Biochemist: The target is a domain of unknown function (DUF) from Eubacteriales, based on an E. rectale gene description.

Target sequence: MYTEAYKKLERSLTDNITEAQAKLGYSKNTMQFCYPLRTLNHFFNSEWEADEMNKALQEFIDFVAPRFGETRIEYKEHRFCFYLSEAAPTYVHEHKEKNEFIFELIQLLLKPDTSLETVTSFFKEWDKNCVIKEVNNDEFDILITFTDRDDPYYYCFKDEELQIVYHRFLPEDYEDFGF

Starting nanobody, numbered sequentially like the target: EVQLVESGGGLVQPGGSLRLSCAASGFTLNSDSVIHWVRRAPGKGEELVARLILDGGPTYYADSVKGRFTISADISKNTAYLQMNSLRVEDTAVYYCARNELTWRGDKLIVVRAHWGQGTLVTVSS

Co-folded model of the target and the binder:
């Protein structure tokens, strides 16, 4: 029984849906998100191969079905892709919470003149021990990770003269881009 | 030169209405535009009052103004508006219009820094 892992994965999928809805507004559409096997093993605190992970994910599908409806999973190229029915974005839209981190982060970034100082202060409000790293690449200035909050994403920002750029990566995806 | 000019402020009694305008020049309001109304009351910091994403994204209103204020835009007039109804003394502030651009480049969110108007004073007093 991996109920805590299922909750972490549901939260991650919910965050992805929330982020998409912040850009596009709510619409009743199917959605797709893909996770590297290593990321899923992080959620399960495991070192499983794809066959064993697939068994656990079939149980996860049943765990989330009351909220997300039908979910199909496909494994290829070391990633599990979750194909969510339109029930998932509907559920997230109808049950969104005002204090969700991703929702609040997007609201902060949409303010007229959000600075990196404002962004880093915001992260510290949610996790006083978050780690802020300066990165030396063309795409981003800083990378923020949580310490106390169980969130594996790399939150990346660039402060350009006339704009702020934001993207978050699962660690494996960040490594794959070769930053 | 990019400019935003607010107008429509003034003195009004509690319960009254005002319509603020934000006229853009030097650029055209388009689907990438995000319009903000921000107010600064005496002795207080800035409060985001309302935000409109012209591409049909979510509209935002501060809890303090929900149901009373409406943000809108008329692209043909290159102007944004804030309709303020049921005004209260605590709505007294200088109201600023700001415009930036928001785009998604793949999964990256890019928020262009805003241009600001000079503000228009709204005084609600009995």
């Amino acid at each position: 029984m991996y109920t805590e892992a299922y909750k972490k994965l549901e939260r991650s999928l919910t965050d992805n849906i929330t982020e998409a809805q912040a850009k596009l507004g709510y619409s009743k559409n199917t959605m797709q998100f893909c996770y590297p096997l290593r990321t899923l093993n992080h959620f399960f605190n495991s070192e499983w191969e794809a066959d064993e992970m697939n068994k656990a994910l079939q149980e996860f599908i049943d765990f989330v079905a009351p909220r997300f409806g039908e979910t199909r999973i496909e494994y290829k190229e070391h990633r599990f892709c979750f194909y969510l029915s339109e029930a998932a974005p509907t559920y997230v839209h109808e049950h969104k919470e005002k204090n969700e981190f991703i929702f609040e982060l997007i609201q902060l970034l949409l303010k007229p003149d959000t600075s990196l100082e404002t962004v880093t202060s915001f992260f510290k409000e949610w996790d006083k021990n978050c780690v802020i790293k300066e990165v030396n690449n063309d795409e981003f200035d800083i990378l923020i990770t949580f310490t106390d909050r169980d969130d594996p994403y790399y939150y990346c920002f660039k402060d350009e003269e006339l704009q702020i750029v934001y993207h978050r990566f699962l660690p494996e995806d960040y490594e794959d881009f070769g930053f | 030169e990019v400019q935003l000019v607010e107008s429509g402020g003034g003195l009004v009694q509690p319960g009254g209405s005002l319509r603020l305008s934000c006229a853009a020049s030097g650029f055209t309001l388009n689907s990438d535009s995000v319009i903000h109304w921000v107010r600064r009351a005496p002795g207080k910091g800035e409060e985001l009052v309302a935000r409109l994403i012209l591409d049909g994204g979510p509209t935002y209103y501060a809890d303090s103004v929900k149901g009373r204020f409406t943000i809108s835009a008329d692209i043909s007039k290159n102007t944004a508006y804030l309709q303020m109804n049921s005004l209260r003394v605590e709505d007294t502030a200088v109201y600023y219009c700001a415009r930036n651009e928001l785009t998604w480049r793949g999964d990256k969110l890019i928020v262009v820094r805003a241009h600001w108007g000079q503000g228009t004073l709204v005084t609600v007093s009995s």

Structural biologist: All structures and effects here are a model's predictions, plausible but not confirmed by measurement.

Biochemist: How do K to Y at binder position 108 and R to F at 113 alter the interaction?

Structural biologist: The predicted interaction is greatly diminished. In the parent sequence, the best design so far, K108 and R113 form salt bridges with target E139 and D159, respectively. Neutral rings cannot replace those charges, but the variant has no reliable pose, and neither substitution can be blamed alone.

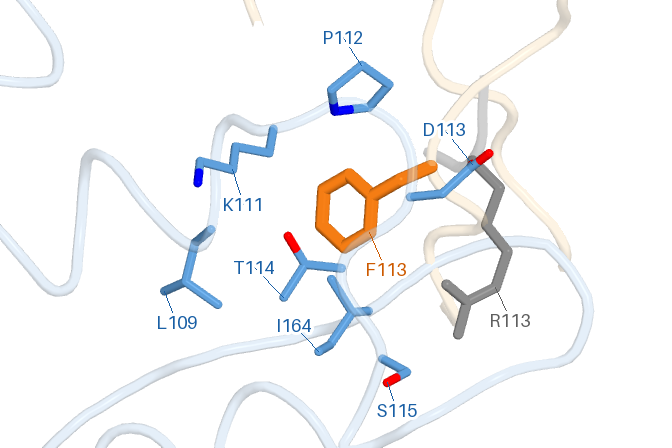
R to F at 113, overlaid on the parent pose near target P112 and D113, with the old side chain gray, the new one orange and target residues blue. Only one of the repeated predictions is pictured each time, with dashes for its possible hydrogen bonds; the text follows the consensus of the predictions, so the two can differ.

Biochemist: Does R to M at position 113 alone reduce affinity?

Structural biologist: Yes, predicted affinity falls sharply, and the binder cannot be placed with confidence. Besides its salt bridge, R113 rests against target L162 and pairs with its backbone. Methionine is also long and flexible, so length alone seems insufficient.

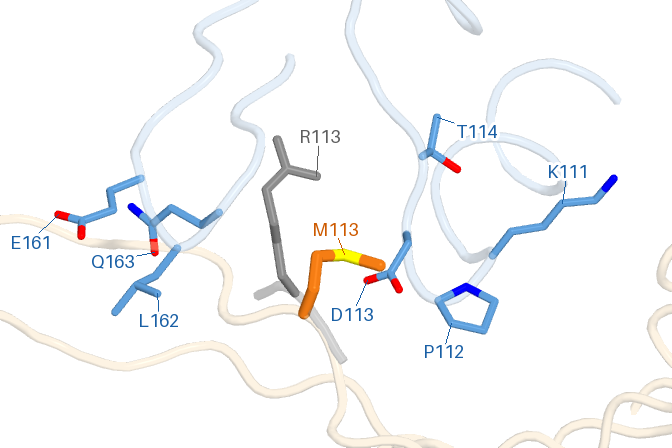
R to M at 113, overlaid on the parent pose near target E161 and L162.

Biochemist: In what direction, if any, would N to M at position 100 and W to P at 104 move binding?

Structural biologist: Steeply downward in the model, with no dependable pose. Binder N100 only grazes target L110, K111 and P112, while W104 lies against target K23. Proline removes that ring and may distort CDR3, though the methionine could also contribute.

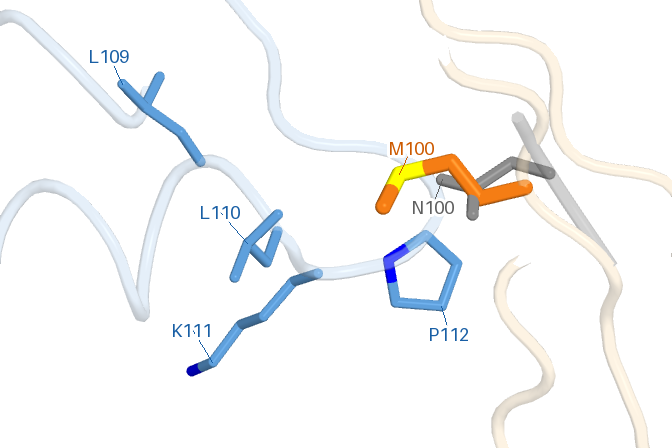
N to M at 100, overlaid on the parent pose near target L110, K111 and P112.

Biochemist: What's the verdict on D to E at position 55 and P to A at 58?

Structural biologist: Favorable: stronger predicted binding. In CDR2, D55 has no consistent contact, whereas the longer E55 reaches target L24. Binder P58 sits against target G25, while A58 only brushes G25 and L24. Elsewhere, binder H36 gains a hydrogen bond to the target L110 backbone. Extra reach or a freer loop could explain the gain, and both substitutions enter the parent sequence.

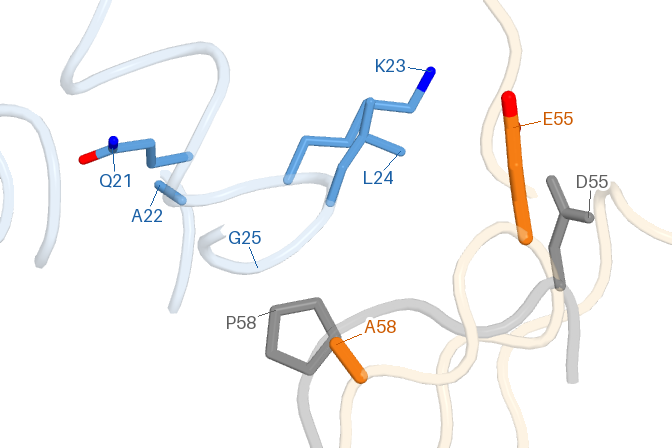
D to E at 55 and P to A at 58, beside target K23, L24 and G25.

Biochemist: Would T to Y at position 103 hurt how the binder sticks?

Structural biologist: No, it is predicted to help, and it carries forward. In CDR3, T103 has no steady partner and Y103 merely skims target K23. However, binder N100 and R113 gain hydrogen bonds to the backbones of target K111 and E161, and binder V111 gains packing against target I164. The ring may help indirectly by settling the loop.

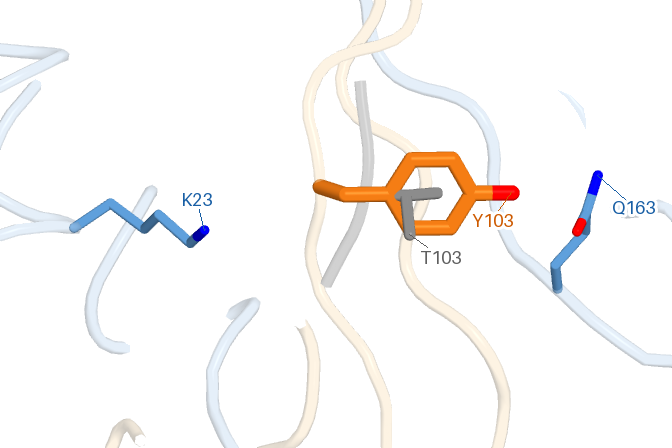
T to Y at 103, with target K23 and Q163.

Biochemist: How do L to I at position 102 and D to Y at 107 alter the interaction?

Structural biologist: They leave the modelled interaction about the same, so the parent sequence stays. I102 retains leucine's contacts with target K23 and L110. D107 lies against target H167, and Y107 extends that packing to F169 and F177. Losses elsewhere, including binder N100's hydrogen bond, may offset the added aromatic contact.

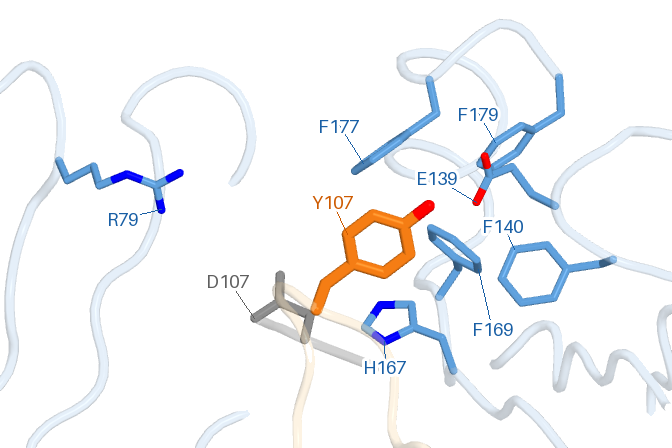
D to Y at 107, with target H167, F169 and F177.

Biochemist: Do R to L at position 51, I to N at 110 and R to D at 113 reduce affinity?

Structural biologist: Yes, computed affinity drops greatly, leaving no trustworthy pose. Binder R51 hydrogen-bonds to target Q107, which leucine's side chain cannot do. Binder I110 covers target Q163 and V165, a role less suited to polar asparagine. Aspartate at 113 might repel target D159. Any of these could contribute.

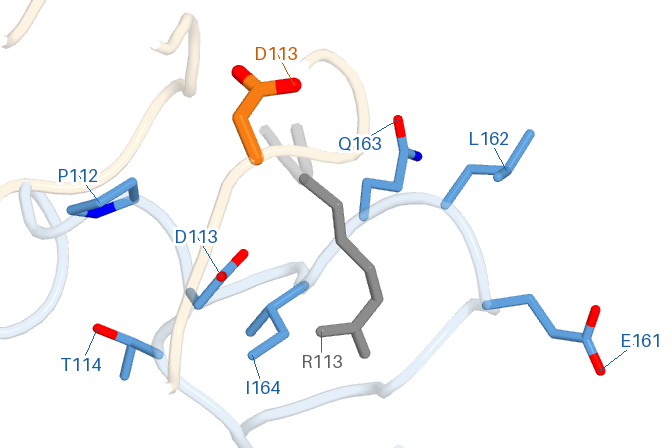
R to D at 113, overlaid on the parent pose near target E161 and L162.

Biochemist: Which way, if any, would L to Q at position 102 move binding?

Structural biologist: Predicted binding essentially stays put, and leucine is retained. Q102 keeps the backbone hydrogen bond to target K23 and the packing against target L110, and adds a hydrogen bond to L110's backbone. Binder H36 and N100 each lose a hydrogen bond, suggesting an even trade.

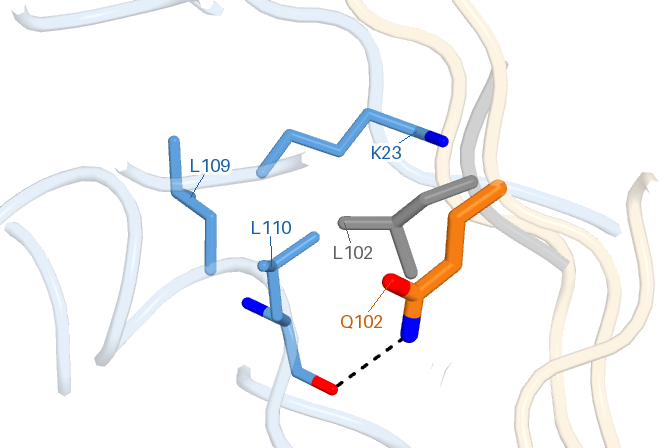
L to Q at 102, with target K23, L109 and L110.

Biochemist: What's the verdict on W to R at position 104, with V to N at both 111 and 112?

Structural biologist: Unfavorable: much weaker predicted binding. R104 turns packing against target E19 into a salt bridge, and position 112 remains peripheral. N111 keeps its backbone pairing with target I164 and bonds to the target L109 backbone, but loses valine's packing against both. That lost hydrophobic contact is a plausible cause, though it is not isolated.

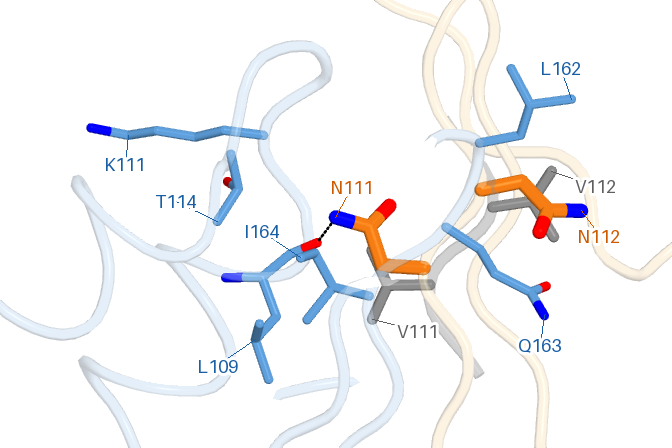
V to N at 111 and 112, with target L109, L162, Q163 and I164.

Biochemist: Would R to Y at position 113 hurt binding?

Structural biologist: Yes, it's predicted to hurt badly, and no convincing pose emerges. Arginine here engages target D159 and the backbones of E161 and L162. A rigid, largely nonpolar ring probably suits this acidic loop poorly, despite its hydroxyl.

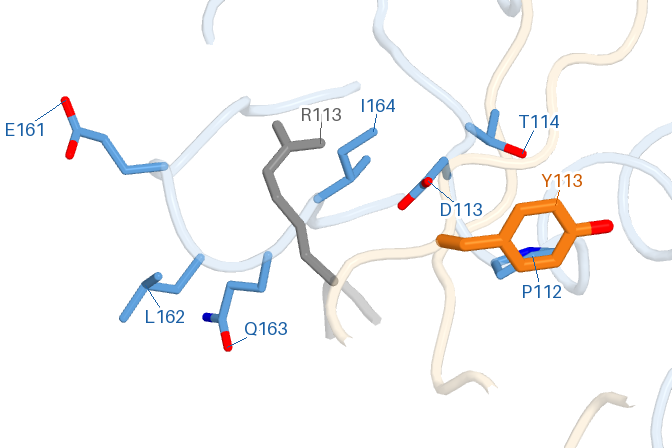
R to Y at 113, overlaid on the parent pose near target E161, L162 and Q163.

Biochemist: How does E to Y at position 55 alter the interaction?

Structural biologist: The predicted interaction is diminished. Tyrosine still leans on target L24 but gives up the salt bridge that E55 makes with target K23 in the current parent sequence. Other contacts rearrange too, but the negative charge appears useful.

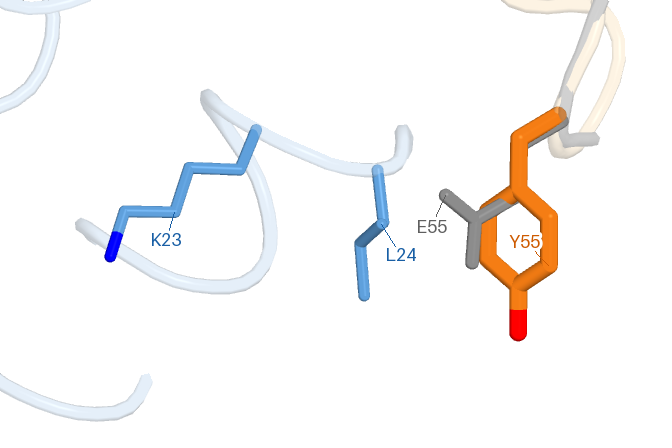
E to Y at 55, with target K23 and L24.

Biochemist: Do R to H at position 51, L to M at 109 and I to M at 110 reduce affinity?

Structural biologist: Yes, modelled affinity goes down. Binder M109 keeps leucine's hold on target Y166 and also reaches target K23, I106, L109 and L110, while M110 packs much as isoleucine does. But H51 lacks the hydrogen bond to target Q107, and binder E55 loses its salt bridge. The wider packing apparently fails to repay the polar losses.

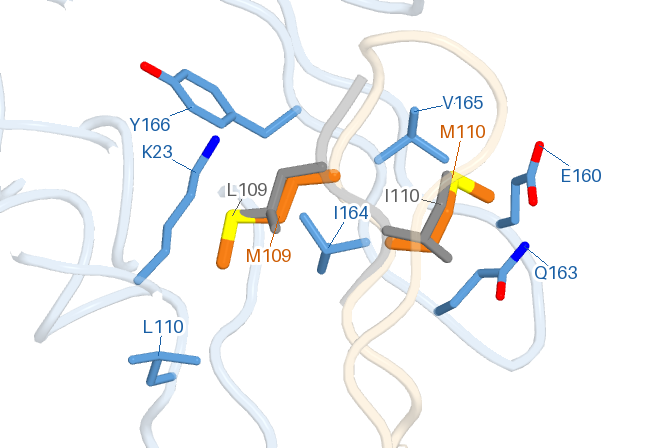
L to M at 109 and I to M at 110, with target K23, V165 and Y166.

Biochemist: In what direction, if any, would G to S at position 56, L to V at 102 and R to N at 113 move binding?

Structural biologist: Upward, by prediction, and all three join the parent sequence. Where G56 has no stable contact, S56 touches target L24 and hydrogen-bonds to its backbone. V102 keeps its backbone bond to target K23 and packs against K23 and L110. N113 loses the links to target D159 and E161 but preserves packing and backbone pairing with L162. That salt bridge is therefore dispensable in this combination, although no single substitution can take the credit.

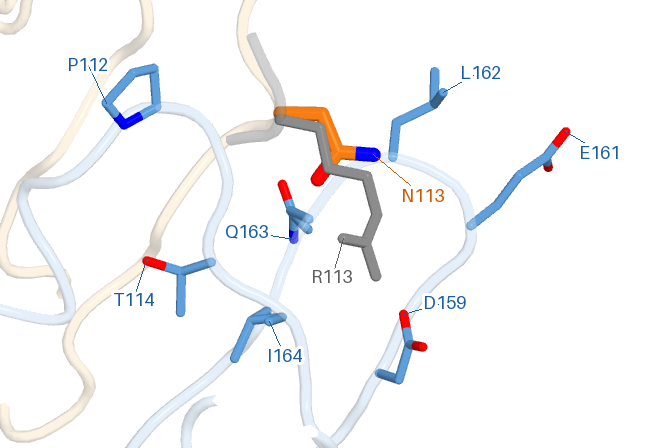
R to N at 113, with target D159, E161 and L162.

Biochemist: What's the verdict on I to D at position 53?

Structural biologist: Unfavorable: far weaker computed binding, without a reliable pose. I53 makes only glancing contact with target K23 and L110, so its contacts don't explain so large a loss. A charge here may be costly to bury or may disturb CDR2.

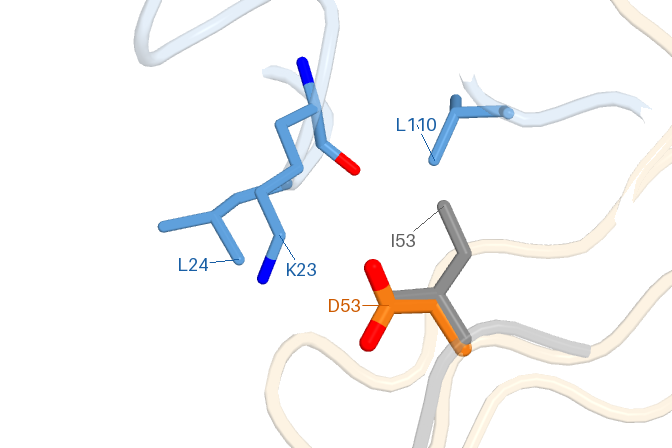
I to D at 53, overlaid on the parent pose near target K23, L24 and L110.

Biochemist: Would N to V at position 113 hurt how the binder sticks?

Structural biologist: Yes, it's expected to hurt severely. The pose shifts, and V113 loses the backbone pairing with target L162, scarcely reaching it or Q163. Valine has the same backbone groups as asparagine, so its branched, nonpolar side chain presumably disfavors that arrangement.

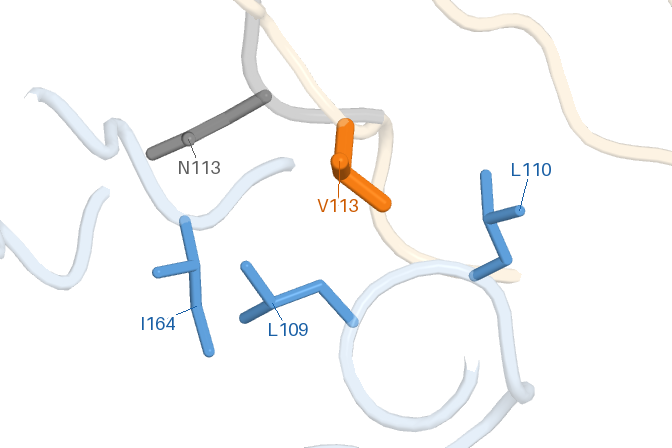
N to V at 113, with the parent binder overlaid on the variant's pose near target L109, L110 and I164.

Biochemist: Which variant ranks best overall?

Structural biologist: The one carrying E55, S56, A58, V102, Y103 and N113. Its predicted binding is far better than the starting nanobody's, and its interface is confidently modelled.

Final sequence: EVQLVESGGGLVQPGGSLRLSCAASGFTLNSDSVIHWVRRAPGKGEELVARLILESGATYYADSVKGRFTISADISKNTAYLQMNSLRVEDTAVYYCARNEVYWRGDKLIVVNAHWGQGTLVTVSS

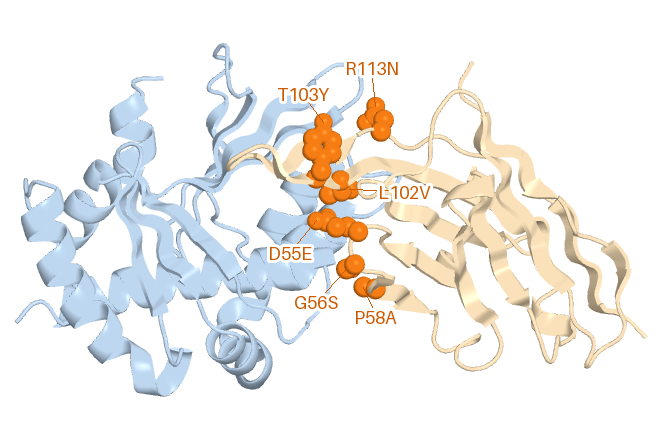
The whole final complex, with the target pale blue, the binder pale orange and side chains that differ from the start as orange spheres.

Biochemist: What does this target want from a binder?

Structural biologist: The predictions favor a CDR3 that runs alongside the target's strand, with binder positions 109, 111 and 113 pairing backbone to backbone with target Y166, I164 and L162. Hydrophobic side chains at binder 109 to 111 supply packing, and K108 meets target E139. Binder H36, A114 and W116 gather around target P112.

In CDR2, they favor R51 bonding to target Q107, glutamate at 55 for target K23, and isoleucine over aspartate at 53. Serine at 56 fits beside target L24, though its benefit is not isolated. Tyrosine is preferred to threonine at binder 103, while 102 tolerates several side chains.

At binder 113, the predictions favor arginine or, in the final combination, asparagine, and argue against hydrophobic or aromatic residues. More tentatively, since these come from combined substitutions, they discourage aspartate at 113, proline at 104 and asparagine at 110 or 111.